Mutations in a nanobody designed against a Chloroflexota DUF7718 protein

The starting design is a nanobody that sits against a helix of its target, a DUF7718 domain-containing protein from a Chloroflexota bacterium, and reaches onto the neighbouring loop and strands. All structures here are modelled, and every effect on binding is a computational judgement of the predicted interface, not a measurement.

Target sequence: MTETTYIIDLTPGGENRYRHHHVLEKNKLVEFRLQYEAYLDGKWHAVARYDSFHGFAHRDVMHPDGTETKTVFQNWDYHQVLTFGERDLKQNWVTYRRAYERELNQWKQRRKDKR

Starting nanobody: DVQLQESGGGSVQAGGSLTLSCTASGLTSSHPLMGWYRQAPGKERELIATIFRDGDANYKDSVQGRFIITRDNTGDNTKSTVTLQMNRLKPEDTAVYYCNTGDFLTGRVTWGQGTRVTVSS

Predicted structure:
């Protein structure tokens, strides 16, 4: 059993990071979790994630209201999803961040209006 | 709709080479990754190589250095041909080889029908 865990800073300012975790058993990928995290408003937000939680691969796109948009990769090999997910998060995090920030500003405005 | 057709399977003696081909049509921008799998008798299907549209490739350790995956994107970006060059073949490489691709927006996967490779000692 081999476990790999690391974090990569995606920008020099340290406000965007890629978190990686996977487990191999006899060279078979049995578990993984890949996550893009953004530093916003003084704290870290999980924005997008690929993982094998619950025994199948899926992608979660998080929203500031606490909900998630889930895509299930039913019948996909975990290596295929990990390979895509790692590249997706490392290369497309700007798109994920911009969408999350737009939603976060809207969510904060709605909460102010309810006061 | 995505369609995949494998070809190039056959019989070869150990130490020989074969080239497999997978022609794909109906691809969209949500199909960035294509892969080759194999299933030996009595075993689970296993991923052996993947390739992105720009040629970035990954290999399972058991085939690293012996197999070469390449990808040619022609036409209007809805088509690709993916090639698997298999060198220094071993009897353990005997399997049905499948290509596939997946839609990363919907989670739908498409498989080819497979091509049989037999490596005799």
């Amino acid at each position: 059993m081999t476990e790999t865990t690391y974090i990569i800073d995606l920008t020099p300012g340290g406000e965007n990071r890629y978190r990686h975790h996977h487990v191999l058993e006899k060279n078979k990928l049995v578990e993984f979790r890949l996550q893009y995290e953004a530093y916003l408003d003084g704290k870290w937000h999980a924005v997008a994630r690929y993982d094998s939680f619950h025994g199948f691969a899926h992608r979660d796109v998080m929203h500031p209201d606490g909900t998630e948009t889930k895509t299930v990769f039913q019948n996909w090999d975990y290596h295929q999803v990990l390979t895509f997910g790692e590249r997706d998060l490392k290369q497309n995090w700007v798109t994920y961040r911009r969408a999350y920030e737009r939603e976060l500003n809207q969510w904060k405005q709605r909460r102010k209006d309810k006061r | 709709d995505v369609q995949l057709q494998e070809s190039g399977g056959g019989s070869v003696q150990a130490g020989g080479s074969l080239t497999l081909s997978c022609t794909a049509s109906g691809l969209t921008s949500s199909h960035p990754l294509m892969g080759w799998y194999r299933q030996a008798p009595g075993k689970e299907r296993e991923l052996i190589a993947t390739i992105f549209r720009d040629g970035d490739a990954n290999y399972k350790d058991s085939v690293q250095g012996r197999f070469i995956i390449t990808r040619d994107n022609t036409g209007d970006n809805t088509k690709s041909t993916v090639t698997l060059q298999m060198n220094r073949l071993k009897p353990e490489d005997t399997a049905v080889y499948y290509c596939n691709t997946g839609d990363f927006l919907t989670g739908r996967v498409t498989w080819g029908q497979g091509t049989r490779v037999t490596v005799s000692s």

Numbering is sequential along each chain. The nanobody's Pro32 and Leu33 (CDR1) and Phe52 (CDR2) rest on the target helix around Thr83 and Phe84, while its Asp54 and Asp56 form salt bridges with target Arg87. CDR3 covers target Phe73 and Trp76. In the framework, Tyr37 and Leu47 meet target Asp77 and Gln80, and Glu44 pairs with target Lys28. Each mutant is built on and compared with the working design, the best one so far.

V109S changes a CDR3 valine that lies against target Trp76. Predicted binding is much stronger, and this mutant becomes the working design. Ser109 hydrogen-bonds to Trp76, suggesting that a small polar side chain suits this edge of the site.

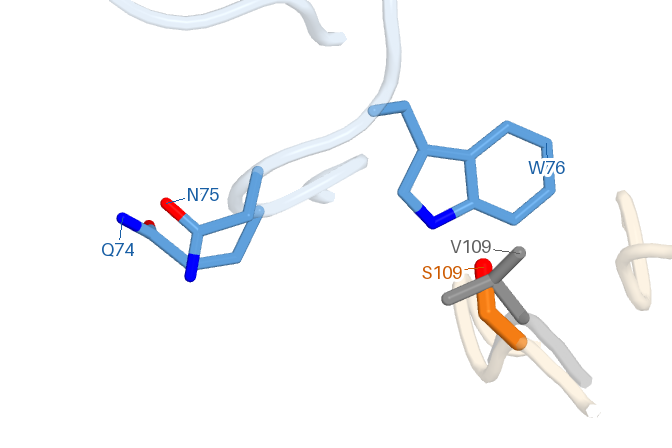
V109S beside target Gln74, Asn75 and Trp76, with the old side chain gray, the new one orange and target residues blue. Here and below, any dashes link polar atoms that lie close in one sampled model; only those that persist from model to model count as bonds in the text.

D103N/T106I alters two CDR3 residues that only graze the target, Asp103 at Trp76 and Thr106 at Thr71 and Val72. The mutant outperforms in silico, and both mutations are kept. The new side chains remain peripheral, so the contacts do not explain the gain. Nanobody Ser109 now packs against Trp76 without its hydrogen bond, so that bond appears dispensable.

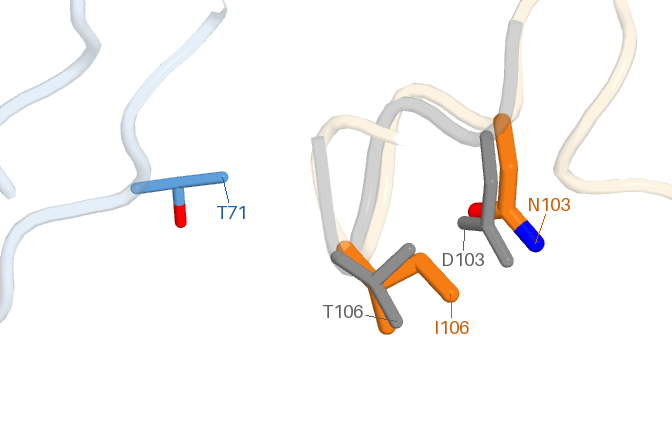
D103N and T106I, with target Thr71.

L33F/F52L exchanges side chains between Leu33, which touches target Thr83, and Phe52, which spans target Thr83, Phe84 and Arg87. Predicted binding is much weaker, and the pair is dropped. Phe33 reaches Trp76 and Gln80, but Leu52 holds only Arg87, and several framework contacts go, including the salt bridge to target Lys28. Reduced coverage of the helix or crowding by the new ring could be responsible.

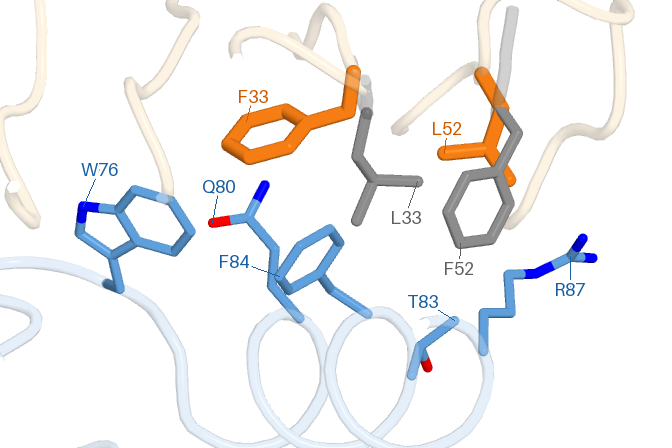
L33F and F52L, with target Trp76, Gln80, Thr83, Phe84 and Arg87.

In T50L/L105K, the original Thr50 of CDR2 brushes target Thr83, and Leu105 of CDR3 brushes target Arg59 and Thr71. Predicted binding is stronger, and both mutations enter the working design. Leu50 packs against Gln80 and Thr83, while Lys105 stays marginal. Nanobody Tyr37 moves its hydrogen bond from Gln80 to Asp77, Leu33 leaves Thr83, and Leu47 leaves Asp77. Better filling beside the helix is a plausible cause, though the two mutations are not separated.

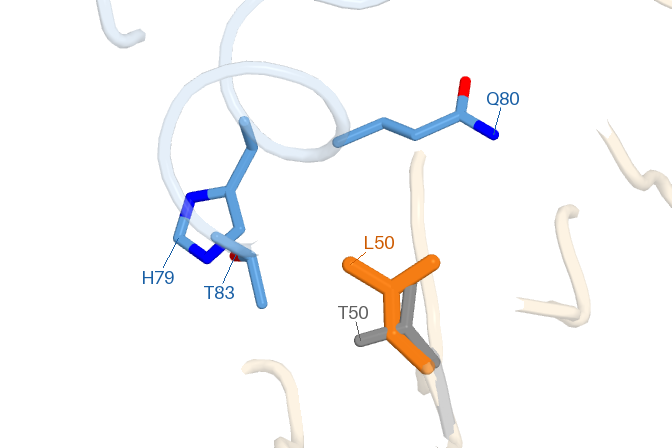
T50L, with target His79, Gln80 and Thr83.

D56T/F104N replaces an aspartate paired with target Arg87 and a CDR3 phenylalanine that packs against target Phe73, Trp76 and Phe84, its backbone hydrogen-bonded to Arg59. This mutant underperforms severely in silico and is discarded. No reliable binding pose emerges. It loses both a charge and a ring that suits the target's aromatic cluster, and either loss could matter.

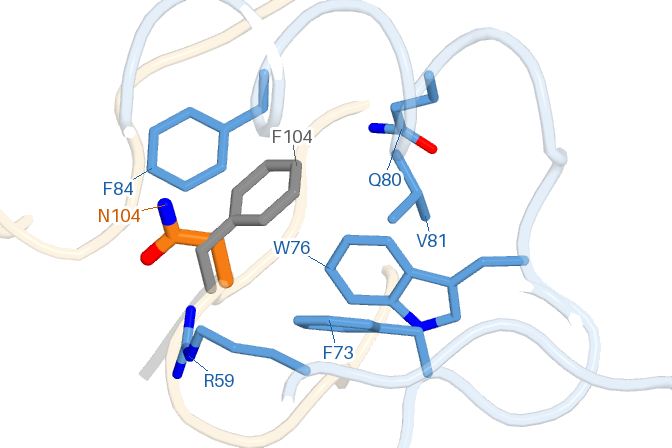
F104N laid onto the working design's pose, with target Arg59, Phe73, Trp76 and Phe84.

N103H puts a ring where asparagine makes only glancing contact with target Trp76. With histidine, predicted binding is weaker, so Asn103 stays. The contact is just as slight as before and offers no explanation.

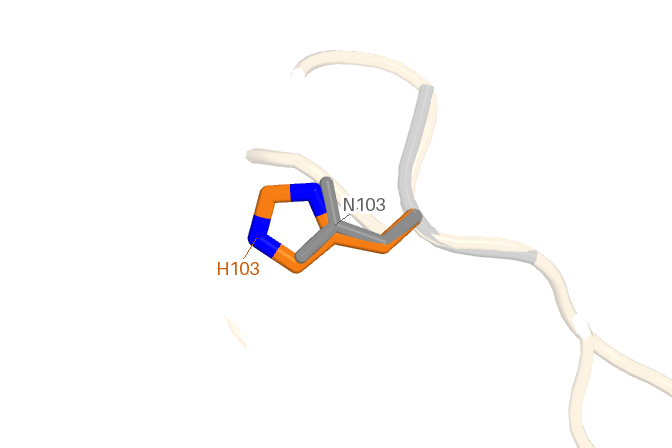
N103H, with no target residue close enough to be drawn.

Thr101 of CDR3, changed in T101I, lies just within reach of target Gln80. Predicted binding is far weaker, and threonine is retained. Ile101 finds no consistent partner, the pose shifts, and nanobody Tyr37 loses its hydrogen bond to Asp77. The threonine may help position CDR3 in a way that a larger, nonpolar residue cannot.

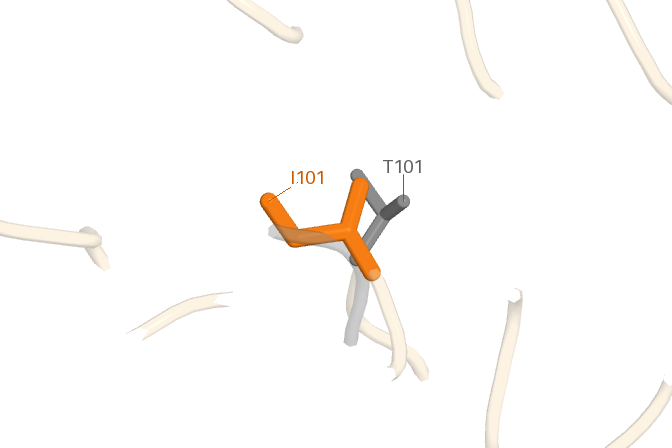
T101I, with the old nanobody laid onto the new pose and no target residue close enough to be drawn.

P32V/F104W changes the proline resting on target Phe84 and the phenylalanine in the target's aromatic cluster. It underperforms in silico and is not kept. Val32 still meets Phe84, and Trp104 keeps the earlier contacts while adding Gln80 and Val81. Nanobody Tyr37 switches its hydrogen bond back to Gln80. The larger ring may fit less well despite touching more, or CDR1 may miss the rigidity of proline.

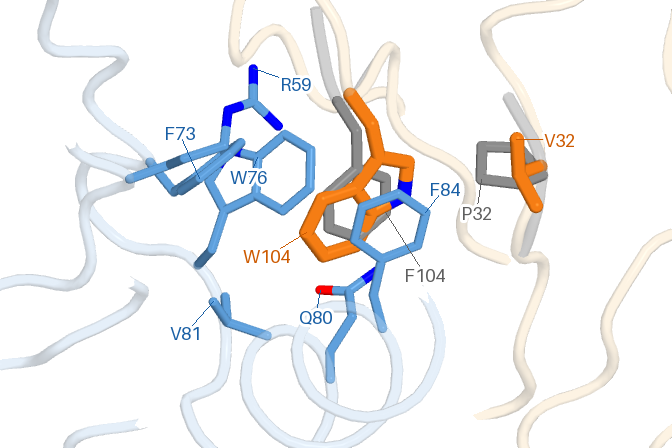
P32V and F104W, with target Arg59, Phe73, Trp76, Gln80, Val81 and Phe84.

I106V shortens a side chain that skims target Thr71 and Val72. Predicted binding is essentially unchanged, and the working design keeps isoleucine. Valine skims the same residues, so the extra carbon seems to contribute little.

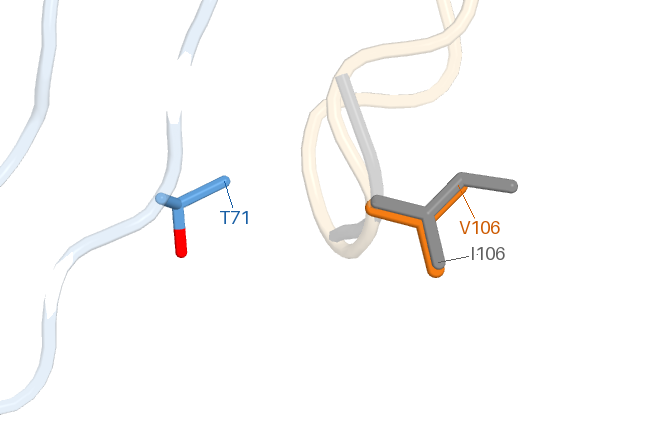
I106V, with target Thr71.

G102R introduces a long, charged side chain at a CDR3 glycine that lightly touches target Trp76 and Gln80. The mutant underperforms heavily in silico and is set aside. It cannot be placed on the target with confidence. There may be little room here, or the loop may need the backbone freedom of glycine.

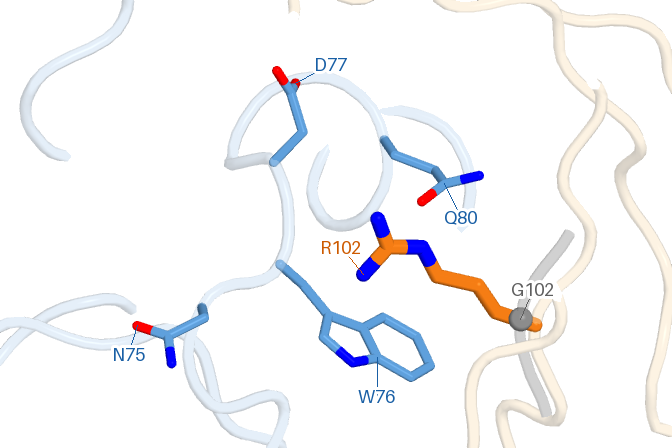
G102R, with target Asn75, Trp76, Asp77 and Gln80.

R108Y replaces a CDR3 arginine at the fringe of target Trp76. The mutant performs comparably in silico, and Arg108 remains. Tyrosine engages Trp76 no more closely, which suggests that this position has little need of the charge.

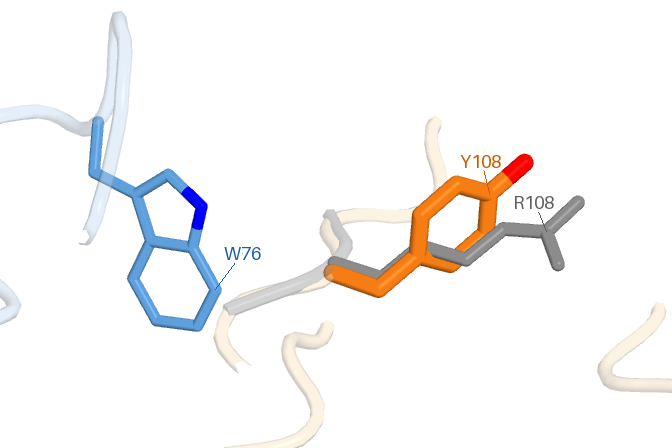
R108Y, with target Trp76.

F52Y/N103I adds a hydroxyl to the ring lying on target Thr83, Phe84 and Arg87, and makes the residue grazing target Trp76 nonpolar. Predicted binding is much weaker, and neither mutation is adopted. The model finds no dependable pose. A hydroxyl could be hard to accommodate against the helix, but position 103 is also sensitive, as N103H showed.

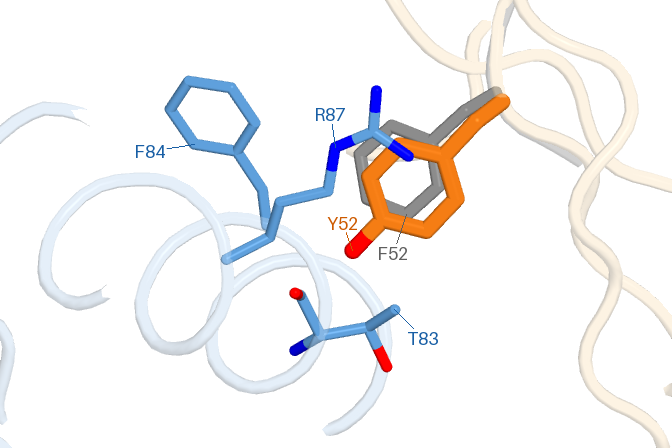
F52Y laid onto the working design's pose, with target Thr83, Phe84 and Arg87.

N58H/K105Q changes Asn58 of CDR2, which has no persistent target contact, and Lys105, at the margin of target Arg59 and Thr71. Predicted binding stays about level, so the working design stands. His58 gains packing against Thr83 to no evident benefit, and Gln105 remains marginal. Unless the effects cancel, lysine's charge is unimportant here.

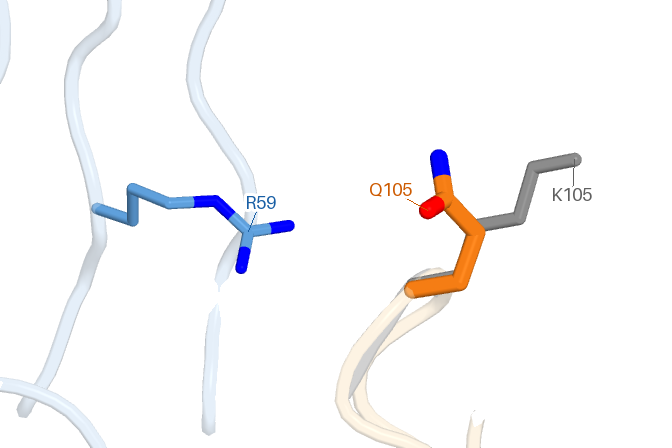
K105Q, with target Arg59.

L33I/R108Y alters Leu33, now only lightly touching target Gln80 and Phe84, and the arginine bordering target Trp76. This combination underperforms in silico and is dropped. Ile33 packs against Phe84, Tyr108 stays peripheral, and nanobody Tyr37 trades Asp77 for Gln80 as its hydrogen-bond partner. Since R108Y alone was neutral, L33I is the likelier cause, perhaps because branching near the backbone disturbs the fit of CDR1.

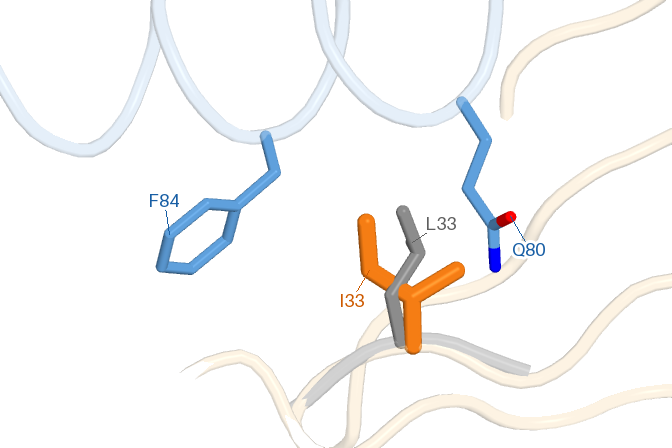
L33I, with target Gln80 and Phe84.

L50T/G102P reverts the leucine packed against target Gln80 and Thr83 and replaces the glycine near target Trp76 and Gln80. Predicted binding is far weaker, and both mutations are discarded. Pro102 packs against Trp76, but Thr50 scarcely reaches Gln80, and the framework loses its links to target Asp77 and Lys28. Lost packing at 50 and a constrained backbone at 102 may both contribute.

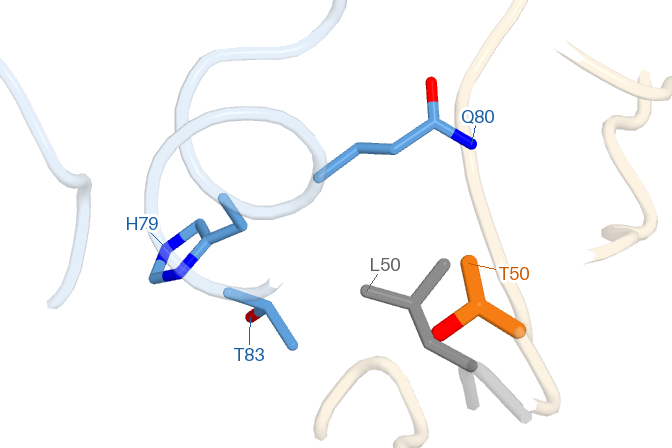
L50T, with target His79, Gln80 and Thr83.

F52E substitutes an acid for the ring that covers target Thr83, Phe84 and Arg87. In silico it underperforms by a wide margin, so Phe52 stays. Glu52 forms a salt bridge with Arg87 but gives up Thr83 and Phe84, while nanobody Asp56 and Glu44 lose their own salt bridges. This stretch of helix apparently needs nonpolar cover more than another acid competing for the arginine.

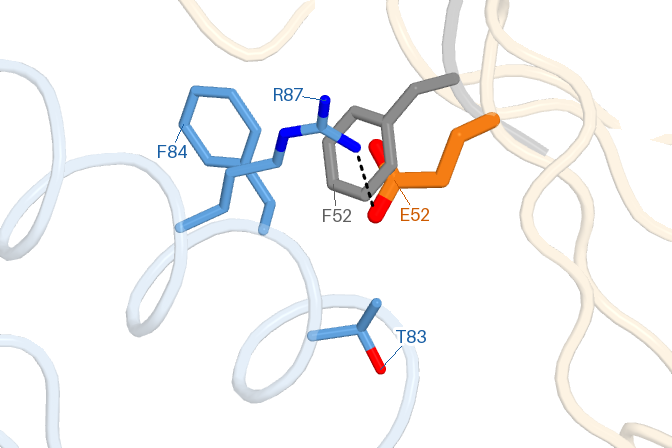
F52E, with target Thr83, Phe84 and Arg87.

L50M/F104M places methionine at the leucine contacting target Gln80 and Thr83 and at the phenylalanine in the target's aromatic cluster. Predicted binding is weaker, and the mutant is not carried forward. Met50 additionally reaches His79 and Met104 touches the same residues as phenylalanine, but nanobody Ser109 loses Trp76 and Tyr37 again bonds to Gln80 instead of Asp77. Flexible chains may fill these sites less snugly.

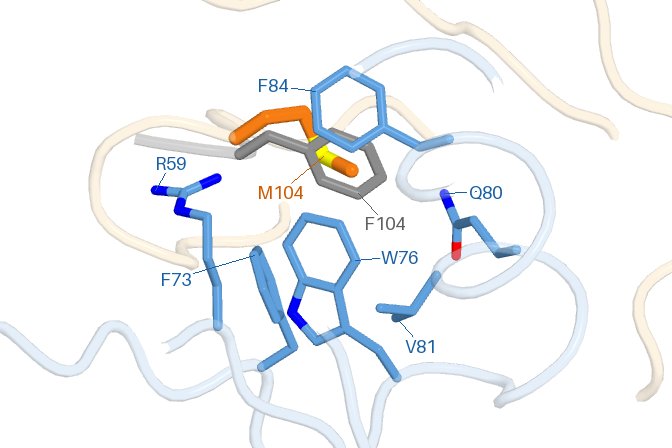
F104M, with target Arg59, Phe73, Trp76 and Phe84.

L50F/G107N enlarges the leucine on target Gln80 and Thr83 and the CDR3 glycine whose backbone hydrogen-bonds to target Trp76. The mutant greatly underperforms in silico and is set aside. Phe50 adds His79, and Asn107 packs against Val72 and Phe73 while hydrogen-bonding to Trp76 and the Gln74 backbone. However, the framework loses its hold on target Asp77 and Lys28, suggesting that bulk at one or both positions unseats it.

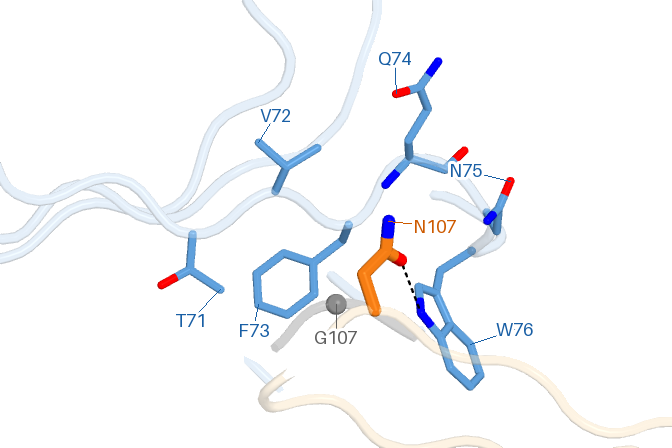
G107N, with target Thr71, Val72, Phe73, Gln74, Asn75 and Trp76.

The best design overall is T50L/D103N/L105K/T106I/V109S. It has a confidently modelled interface and far outperforms the starting design in silico.

Final nanobody: DVQLQESGGGSVQAGGSLTLSCTASGLTSSHPLMGWYRQAPGKERELIALIFRDGDANYKDSVQGRFIITRDNTGDNTKSTVTLQMNRLKPEDTAVYYCNTGNFKIGRSTWGQGTRVTVSS

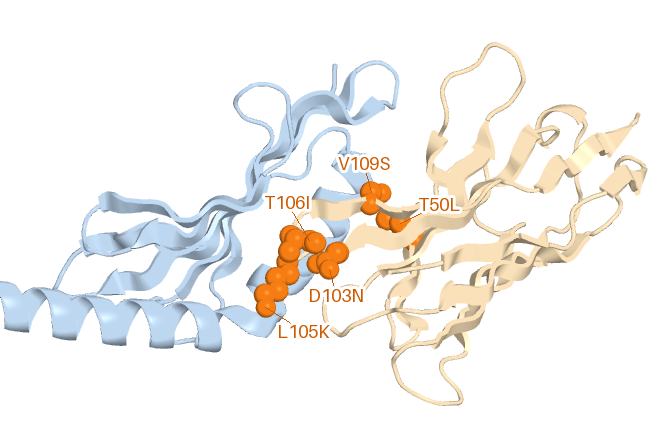
The final complex, with the target pale blue, the nanobody pale orange and side chains that differ from the start as orange spheres.

Against this target, the predictions favor nonpolar cover of the helix and aromatic cluster, bordered by polar contacts. On the nanobody, that means Phe52 across target Thr83, Phe84 and Arg87, Leu50 on Gln80 and Thr83, Pro32 on Phe84, and Phe104 among Phe73, Trp76 and Phe84. The best design also retains Asp54 and Asp56 at target Arg87, Glu44 at Lys28, and hydrogen bonds from Tyr37 to Asp77, Asn100 to Gln80, and the CDR3 backbone to Arg59 and Trp76. These polar contacts are not tested individually.

Small residues are favored along CDR3: serine over valine at 109, threonine at 101, glycine at 102 and, less certainly, glycine at 107. Asparagine at 103 and leucine at 33 are best left in place, whereas 58, 105, 106 and 108 appear to tolerate the substitutions seen in the neutral mutants. The predictions argue against an acid at 52, a bulky residue at 102, and added contacts that come at the cost of the framework's links to target Asp77 and Lys28.